The surface covered by the binder, on a SPOR domain-containing protein from Helicobacter bizzozeronii, comprised parts of two helices and the neighbouring strands and loops. The binder was a nanobody. Structures and effects on binding were all computed rather than measured.

Target sequence: VPTPIPQNPAPKALSAPSIPKGFYLQVGVFSKTPNPHFLEQIKQYPHQVQEINGQKRYLIGPYANREQADAQIAPITEHIGKPVHVEIK

Starting nanobody: QVQLQESGGGLVQAGGSLRLSCAASGTDVSDNSMGWYRQAPGKQREWVAGIYLRGSTRYADFVKGRFTISRDNAKNTVFLQMNSLKPEDTAVYYCNRIPEGNTDDEDPWGKGTQVTVSS

Predicted starting complex, target first:
Amino acid sequence: VPTPIPQNPAPKALSAPSIPKGFYLQVGVFSKTPNPHFLEQIKQYPHQVQEINGQKRYLIGPYANREQADAQIAPITEHIGKPVHVEIK
Amino acid sequence: QVQLQESGGGLVQAGGSLRLSCAASGTDVSDNSMGWYRQAPGKQREWVAGIYLRGSTRYADFVKGRFTISRDNAKNTVFLQMNSLKPEDTAVYYCNRIPEGNTDDEDPWGKGTQVTVSS
Repeated sequence: VPTPIPQNPAPKALSAPSIPKGFYLQVGVFSKTPNPHFLEQIKQYPHQVQEINGQKRYLIGPYANREQADAQIAPITEHIGKPVHVEIK
Repeated sequence: QVQLQESGGGLVQAGGSLRLSCAASGTDVSDNSMGWYRQAPGKQREWVAGIYLRGSTRYADFVKGRFTISRDNAKNTVFLQMNSLKPEDTAVYYCNRIPEGNTDDEDPWGKGTQVTVSS
């Protein structure tokens, strides 16, 4: 059973939070608007977007540990793409 | 070189049905995740449905059980069965491969097939 992801589905309008520490699954890096399929799939997950050098990096998470992140790899790979582990310390 | 040709669109009254086809060459539909998309005038192209390598399917929320994506590997063709059509389904429909790497790359879009649903 996957660990609960933070319950914050609404857009964050007040301020951009720092990315919470934890384990993430990076699922996409885009320098332009992501394709329509990706945009629709990512909505199913709590995620963070980092902008680095004009690219947007999409991170699913946070998870409390690597094992919990690993439990999500199969469904994410099937429907979005093979993720890369990222730890935010 | 991958080529995808959409067909099966047309004019239909609300409540009617259409079956769209996407004939592929230059790749096997069984080796790819495949998607249907649509674009109405003045709107951005949106994803409608996907069929994935392991055979699972997903649909955009607006489909609400009305459409079914499938593929016939022998004909190298992907289908979209559209039932209970509404005027808001009016759009040009496209098929394309769903990219394996989630980066800026995407395959060229075909001409699509026009679906027009009259009220």

Numbering ran sequentially along each chain, without an antibody scheme. The starting design rested its framework residues Y37 and W47 against the target helix bearing P36 and H37. Its CDR2 met target E78 and H79, and its CDR3 reached the target stretch from V27 to K32. Every replacement was made in the binder, and each step was compared with the current lead, initially the starting design.

The first step combined R to P at position 58 (CDR2) with D to E at position 104 (CDR3). R58 had hydrogen-bonded to target Q41 and H79, while D104 had lain along target F30, S31 and K32, hydrogen-bonding to the last two. For this variant, predicted affinity declined sharply, and no reliable pose emerged. Proline cannot donate hydrogen bonds and may have distorted the backbone, although this step did not separate the replacements.

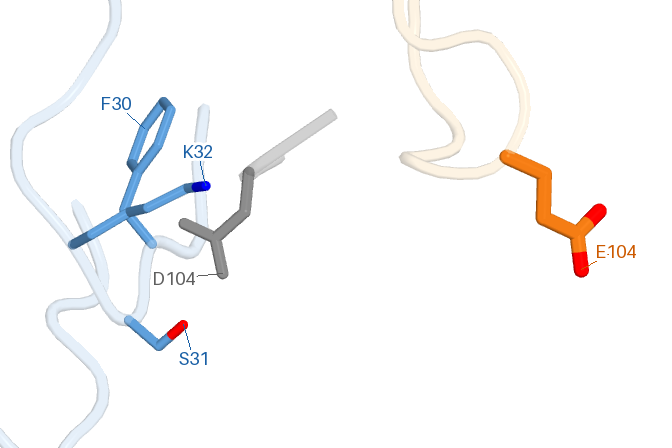
D to E at position 104, laid onto the earlier pose beside target F30, S31 and K32, with the old side chain gray, the new one orange and target residues blue. In every panel, a dashed line is a polar contact in that particular model; the text follows the consensus of the predictions, so the two can differ.

Step 2 was N to D at position 102 (CDR3). N102 had hydrogen-bonded to the target backbone at V27, V29 and I80 and touched F30, F38 and I80. Under this replacement, modelled affinity held steady, and the lead was retained. D102 lay against target G28 to F30 and bonded to the V29 backbone, while binder D104 lost some contacts. The similar size of the two residues may have allowed this rearrangement.

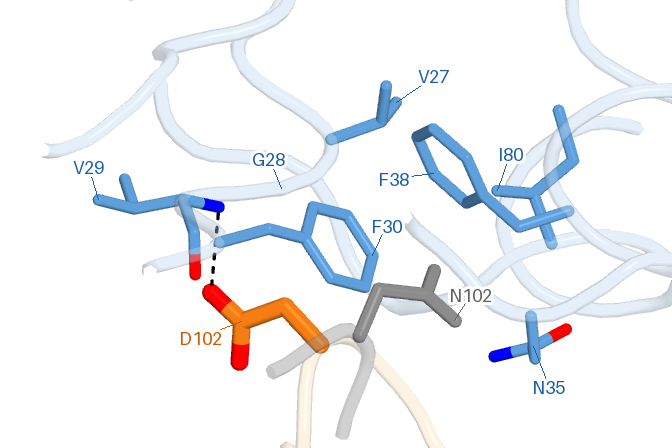
N to D at position 102, with target V27 to F30, F38 and I80.

Step 3 paired Y to T at position 52 with R to Y at position 54, both in CDR2. Y52 had hydrogen-bonded to target H37 and nestled against H37, E78 and H79, and R54 had touched E78. Predicted affinity after these replacements was greatly reduced, and the binder could not be placed with confidence. Threonine probably lacked the reach to bridge the two helices, but a contribution from Y54 could not be excluded.

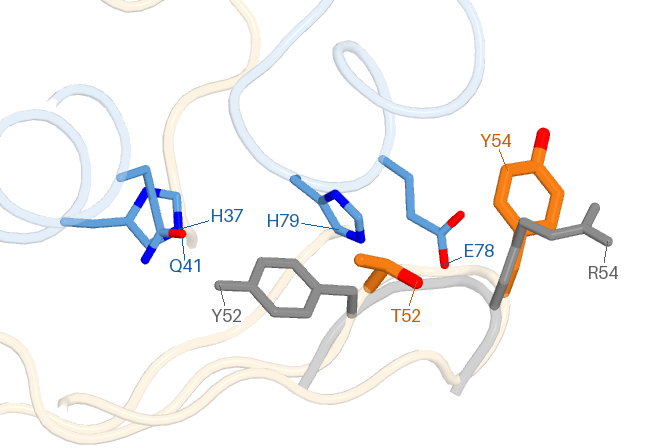
Y to T at position 52 and R to Y at position 54, with target H37, E78 and H79.

Step 4 introduced S to R at position 33 (CDR1), where serine had made no lasting contact with the target. Once arginine was in the sequence, computed affinity was higher, and the variant became the current lead. R33 hydrogen-bonded to the backbone of target H79 and I80, although binder N102 lost contacts with V27, V29 and F30. Carbonyls exposed at the end of a helix are good partners for a long, positive side chain, which plausibly explained the gain.

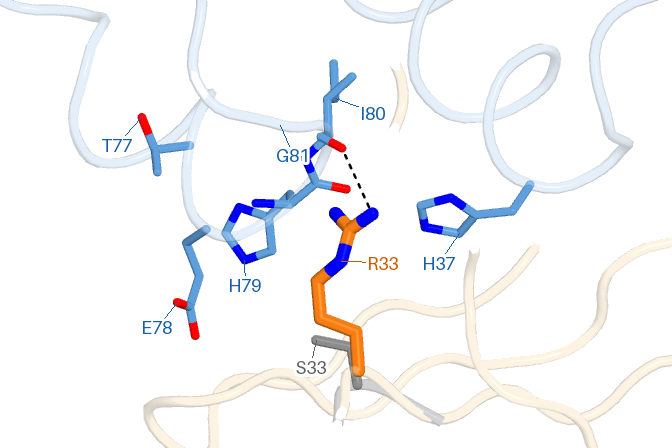
S to R at position 33, with target E78, H79 and I80.

In step 5 the replacement was P to A at position 99 (CDR3), where proline had leaned against target N35. The variant's predicted affinity was maintained, and P99 stayed. Alanine only grazed N35, suggesting that this contact contributed little.

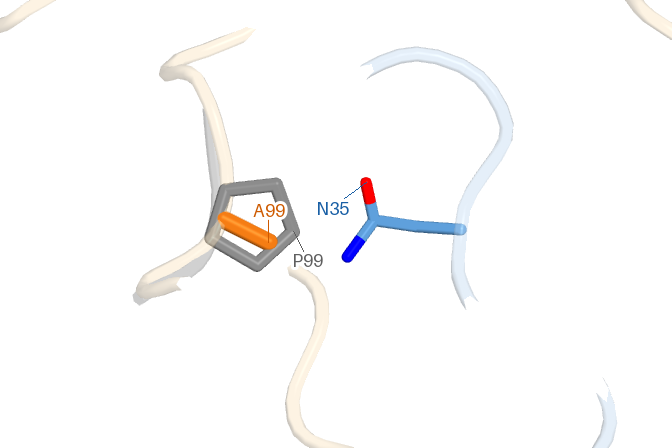
P to A at position 99, with target N35.

Step 6 tested Y to H at position 52, removing the tyrosine that contacted target H37, E78 and H79. Its modelled effect was to weaken binding, and it was not adopted. H52 merely brushed E78. Binder R54 lost its hold on E78 and S56 its bond to H79, although N102 recovered its earlier contacts. The shorter, more polar ring apparently could not seat CDR2 as tyrosine had.

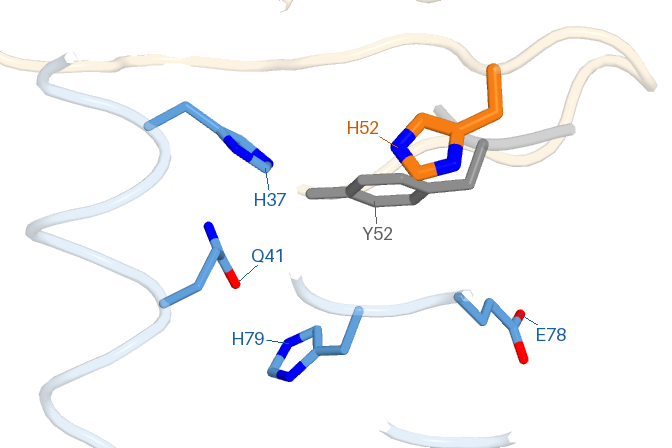
Y to H at position 52, with target H37, Q41, E78 and H79.

Step 7 made Y to V at position 52, again replacing the ring between target H37 and H79. For the valine variant, predicted affinity fell steeply, and the lead stood. No dependable pose was obtained. A short hydrophobic side chain presumably supplied neither the broad face nor the hydrogen bond of tyrosine.

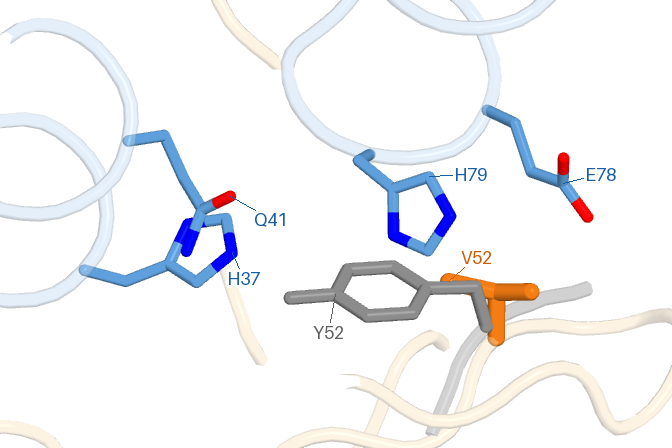
Y to V at position 52, with target H37, Q41, E78 and H79.

Step 8 was Y to S at position 52, exchanging the hydrogen-bond partner of target H37 for a much smaller hydroxyl-bearing residue. Under serine, computed affinity went far down, and tyrosine was kept. S52 bonded to target E78 but reached neither H37 nor H79, and binder R54 and S56 each lost a hydrogen bond. The hydroxyl seemed to need the ring to position it.

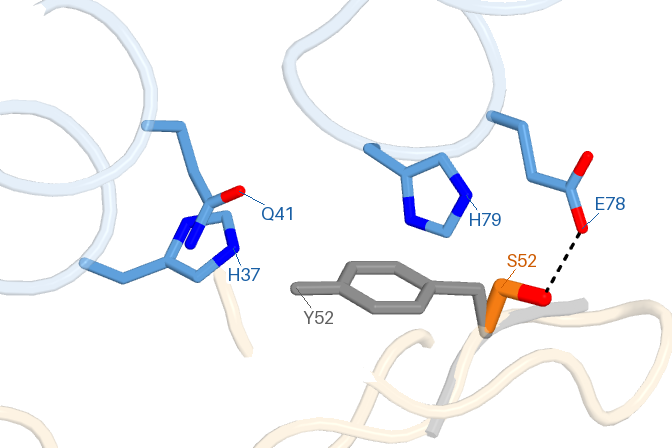
Y to S at position 52, with target H37, Q41, E78 and H79.

Step 9 introduced R to S at position 54. In the current lead, R54 had touched target E78 and shared a backbone hydrogen bond with it. Predicted affinity after the replacement was improved, and S54 was carried forward. Serine preserved the backbone bond and added another hydrogen bond to E78. Arginine had formed no salt bridge despite its charge, so a compact donor probably suited the geometry better.

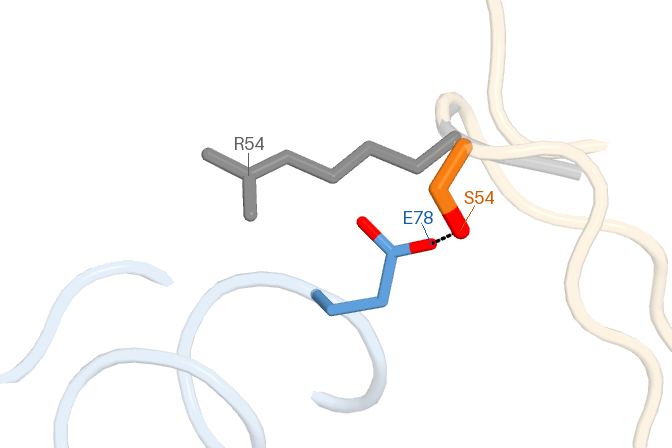
R to S at position 54, with target E78.

Step 10 applied Y to G at position 52, deleting the side chain that bonded to target H37 and rested on E78 and H79. With glycine in the sequence, modelled affinity was much lower, and the variant was dropped. G52 made no stable contact, S54 lost its bonds to target E78, and S56 its bond to H79. Tyrosine thus appeared to support its neighbours as well.

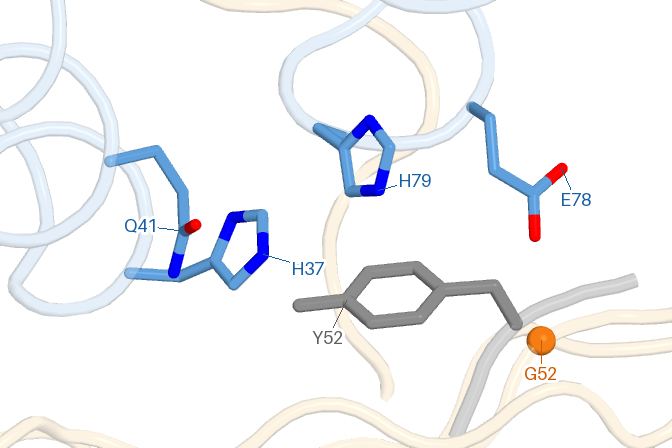
Y to G at position 52, with target H37, Q41, E78 and H79.

Step 11 examined D to E at position 104 alone. Aspartate had touched target F30 and S31 and hydrogen-bonded to S31 and the K32 backbone. The variant's predicted affinity was essentially unchanged, and D104 remained. Glutamate reproduced these contacts, although binder Y37 slipped away from target P36 and H37. This tolerance pointed to proline as the likelier cause of the loss in step 1.

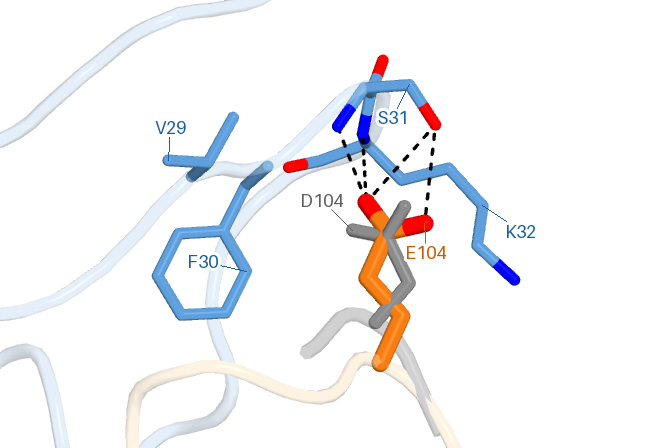
D to E at position 104, with target F30, S31 and K32.

Step 12 combined I to L at position 98 with D to Y at position 105, both in CDR3. I98 had pressed against target H37, whereas D105 had no persistent contact. The pair was predicted to strengthen binding, and both entered the lead. L98 still met H37, Y105 did not engage the target, and binder Y37 gained packing and a hydrogen bond with target N35. A subtle repositioning was possible, but neither replacement could be credited individually.

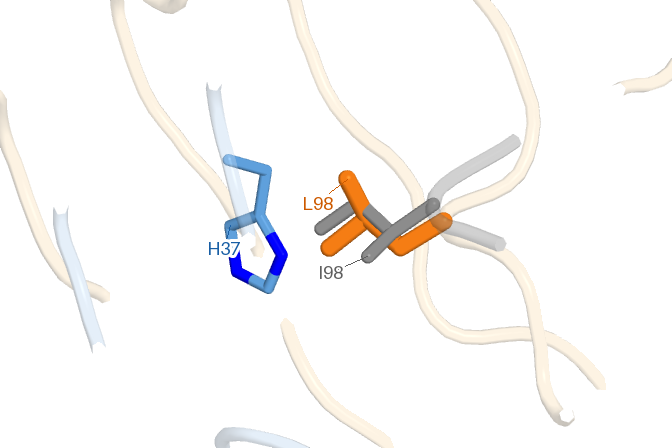
I to L at position 98, with target H37.

Step 13 joined Y to H at position 52 with D to N at position 104. Y52 had contacted target H37, E78 and H79, and D104 the F30 to K32 segment. For this variant, computed affinity declined severely, leaving the lead in place. No trustworthy pose was found. Histidine had already been unfavourable alone, and removing a carboxylate that accepted backbone hydrogen bonds may have compounded the loss.

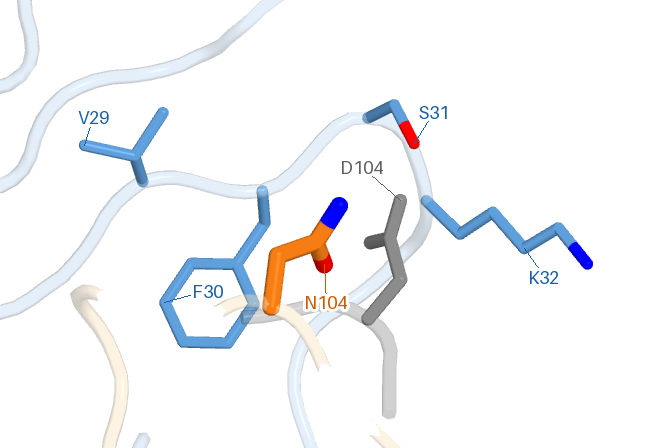
D to N at position 104, with target V29 to K32.

Step 14 comprised R to Q at position 58 and T to M at position 103 (CDR3). R58 had bonded to target Q41 and H79, while T103 had only skimmed V29 and F30. Under these replacements, predicted affinity went down, and neither was kept. Q58 still bonded to Q41 and touched H79, but both it and binder S56 lacked a hydrogen bond to H79. M103 settled against target F30 and F38. The lost bonds may have outweighed this packing, though the effects were not separated.

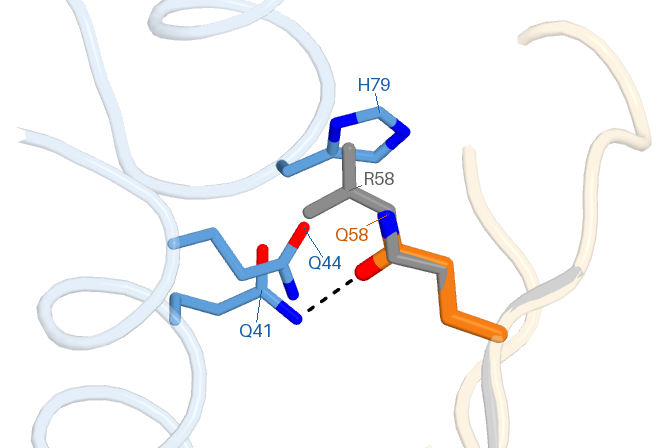
R to Q at position 58, with the old binder laid onto the new pose, beside target Q41, Q44 and H79.

Step 15 was G to R at position 101 (CDR3), where glycine had no regular target partner. Modelled affinity after this replacement was improved, giving a new lead. R101 lay against target K82 despite their like charges. Binder E100 gained a backbone-to-backbone hydrogen bond with K82, and R33 gained contacts with target E78, while contacts with target N35 were lost. Replacing flexible glycine may have settled the loop against K82, offsetting the repulsion.

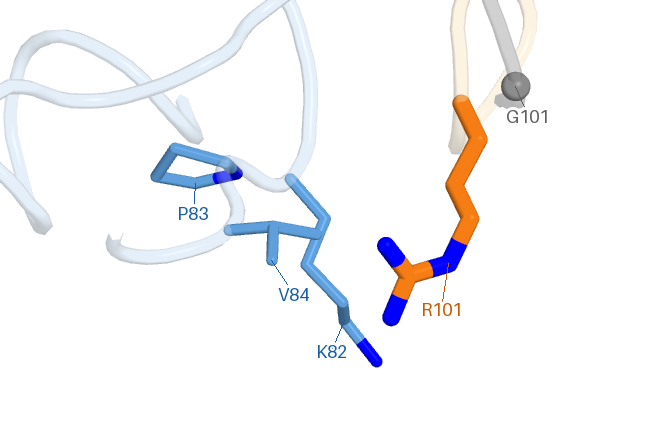
G to R at position 101, with target K82, P83 and V84.

Step 16 paired S to G at position 54 with N to K at position 102. S54 had hydrogen-bonded to target E78, and N102 to the backbone of V27, V29 and I80. Once both were in the sequence, predicted affinity was far lower, and the lead was unchanged. G54 scarcely reached E78. K102 kept the V29 bond, lost those to V27 and I80, and bonded to the backbone of target K82, from which binder E100 lost its backbone bond and packing. Either the missing hydroxyl or the longer, charged lysine could have been responsible.

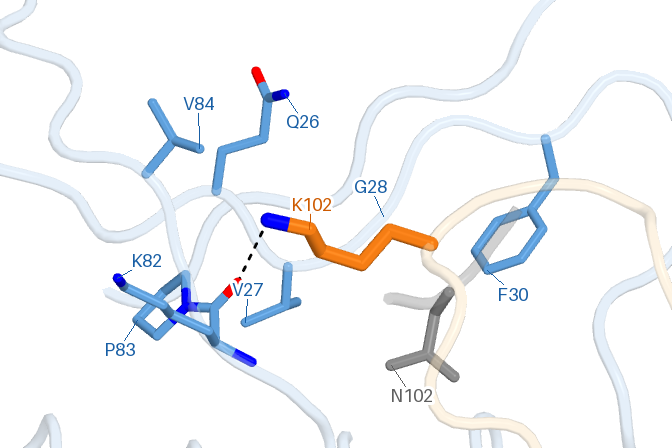
N to K at position 102, with target V27, G28, F30 and K82.

Step 17 made R to A at position 33. Arginine had bonded to the backbone of target E78 and I80 and rested against E78. The variant's computed affinity decreased, and R33 was retained. Alanine, like the original serine, made no lasting contact. Binder E100 and R101 also lost packing with target K82, and E100 its salt bridge, suggesting that R33 helped hold CDR3 in place.

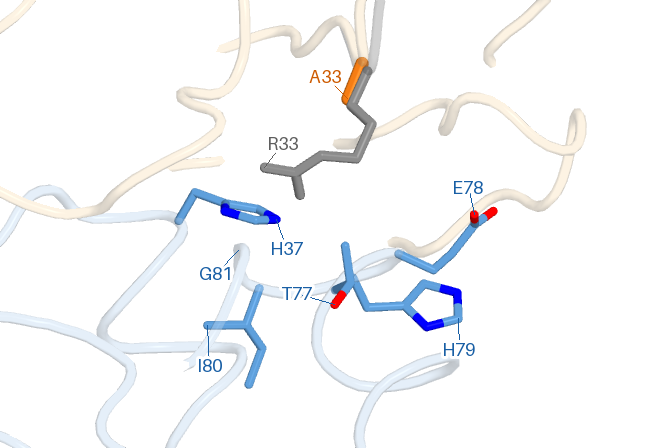
R to A at position 33, with target E78, H79 and I80.

Step 18 tested E to D at position 100 (CDR3). E100 had engaged target K82 through packing, a backbone hydrogen bond and a salt bridge. The replacement was predicted to leave binding about as it was, and it was not adopted. D100 preserved these interactions, although binder R101 no longer rested against K82. The flexible lysine could presumably accommodate either acid.

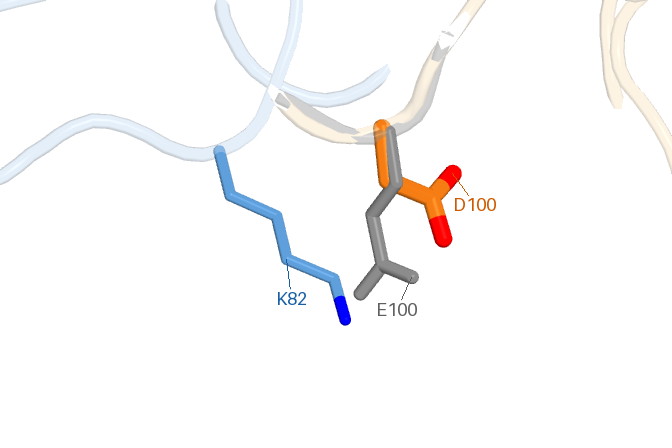
E to D at position 100, with target K82.

The best design overall was the lead from step 15, which carried R33, S54, L98, R101 and Y105. Its predicted affinity was far higher than that of the starting design, and its interface was modelled with confidence.

Final nanobody: QVQLQESGGGLVQAGGSLRLSCAASGTDVSDNRMGWYRQAPGKQREWVAGIYLSGSTRYADFVKGRFTISRDNAKNTVFLQMNSLKPEDTAVYYCNRLPERNTDYEDPWGKGTQVTVSS

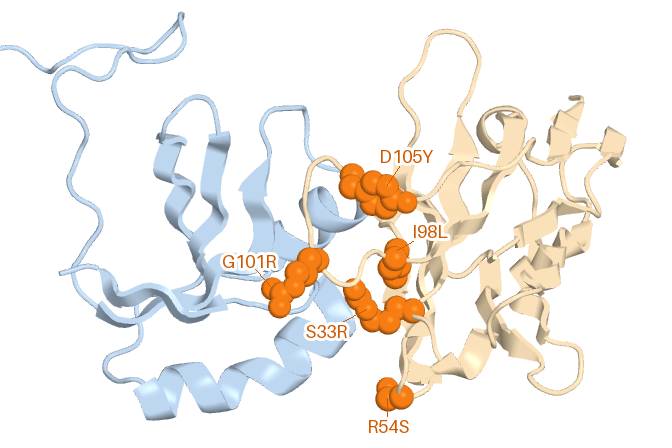
The final complex, with the target pale blue, the binder pale orange and side chains differing from the start as orange spheres.

The predictions favoured a binder that gripped both helices and hydrogen-bonded to exposed target backbone. The clearest preference was for tyrosine at binder position 52, spanning target H37, E78 and H79, where every smaller residue tested was unfavourable. Around it, they favoured a long, positive donor at 33 for the backbone near target I80 and a small hydroxyl at 54 for E78. Binder S56 and R58 supplied hydrogen bonds to target H79, while Y37, W47 and L98 covered target H37.

In CDR3, the predictions accepted either acid at 100, facing target K82, and at 104, facing S31 and K32. They accepted asparagine or aspartate at 102, beside the target strand, and preferred arginine to glycine at 101. They argued against shrinking the side chains at 52 or 33 and, less certainly because these were tested only in pairs, against proline or glutamine at 58, glycine at 54 and lysine at 102.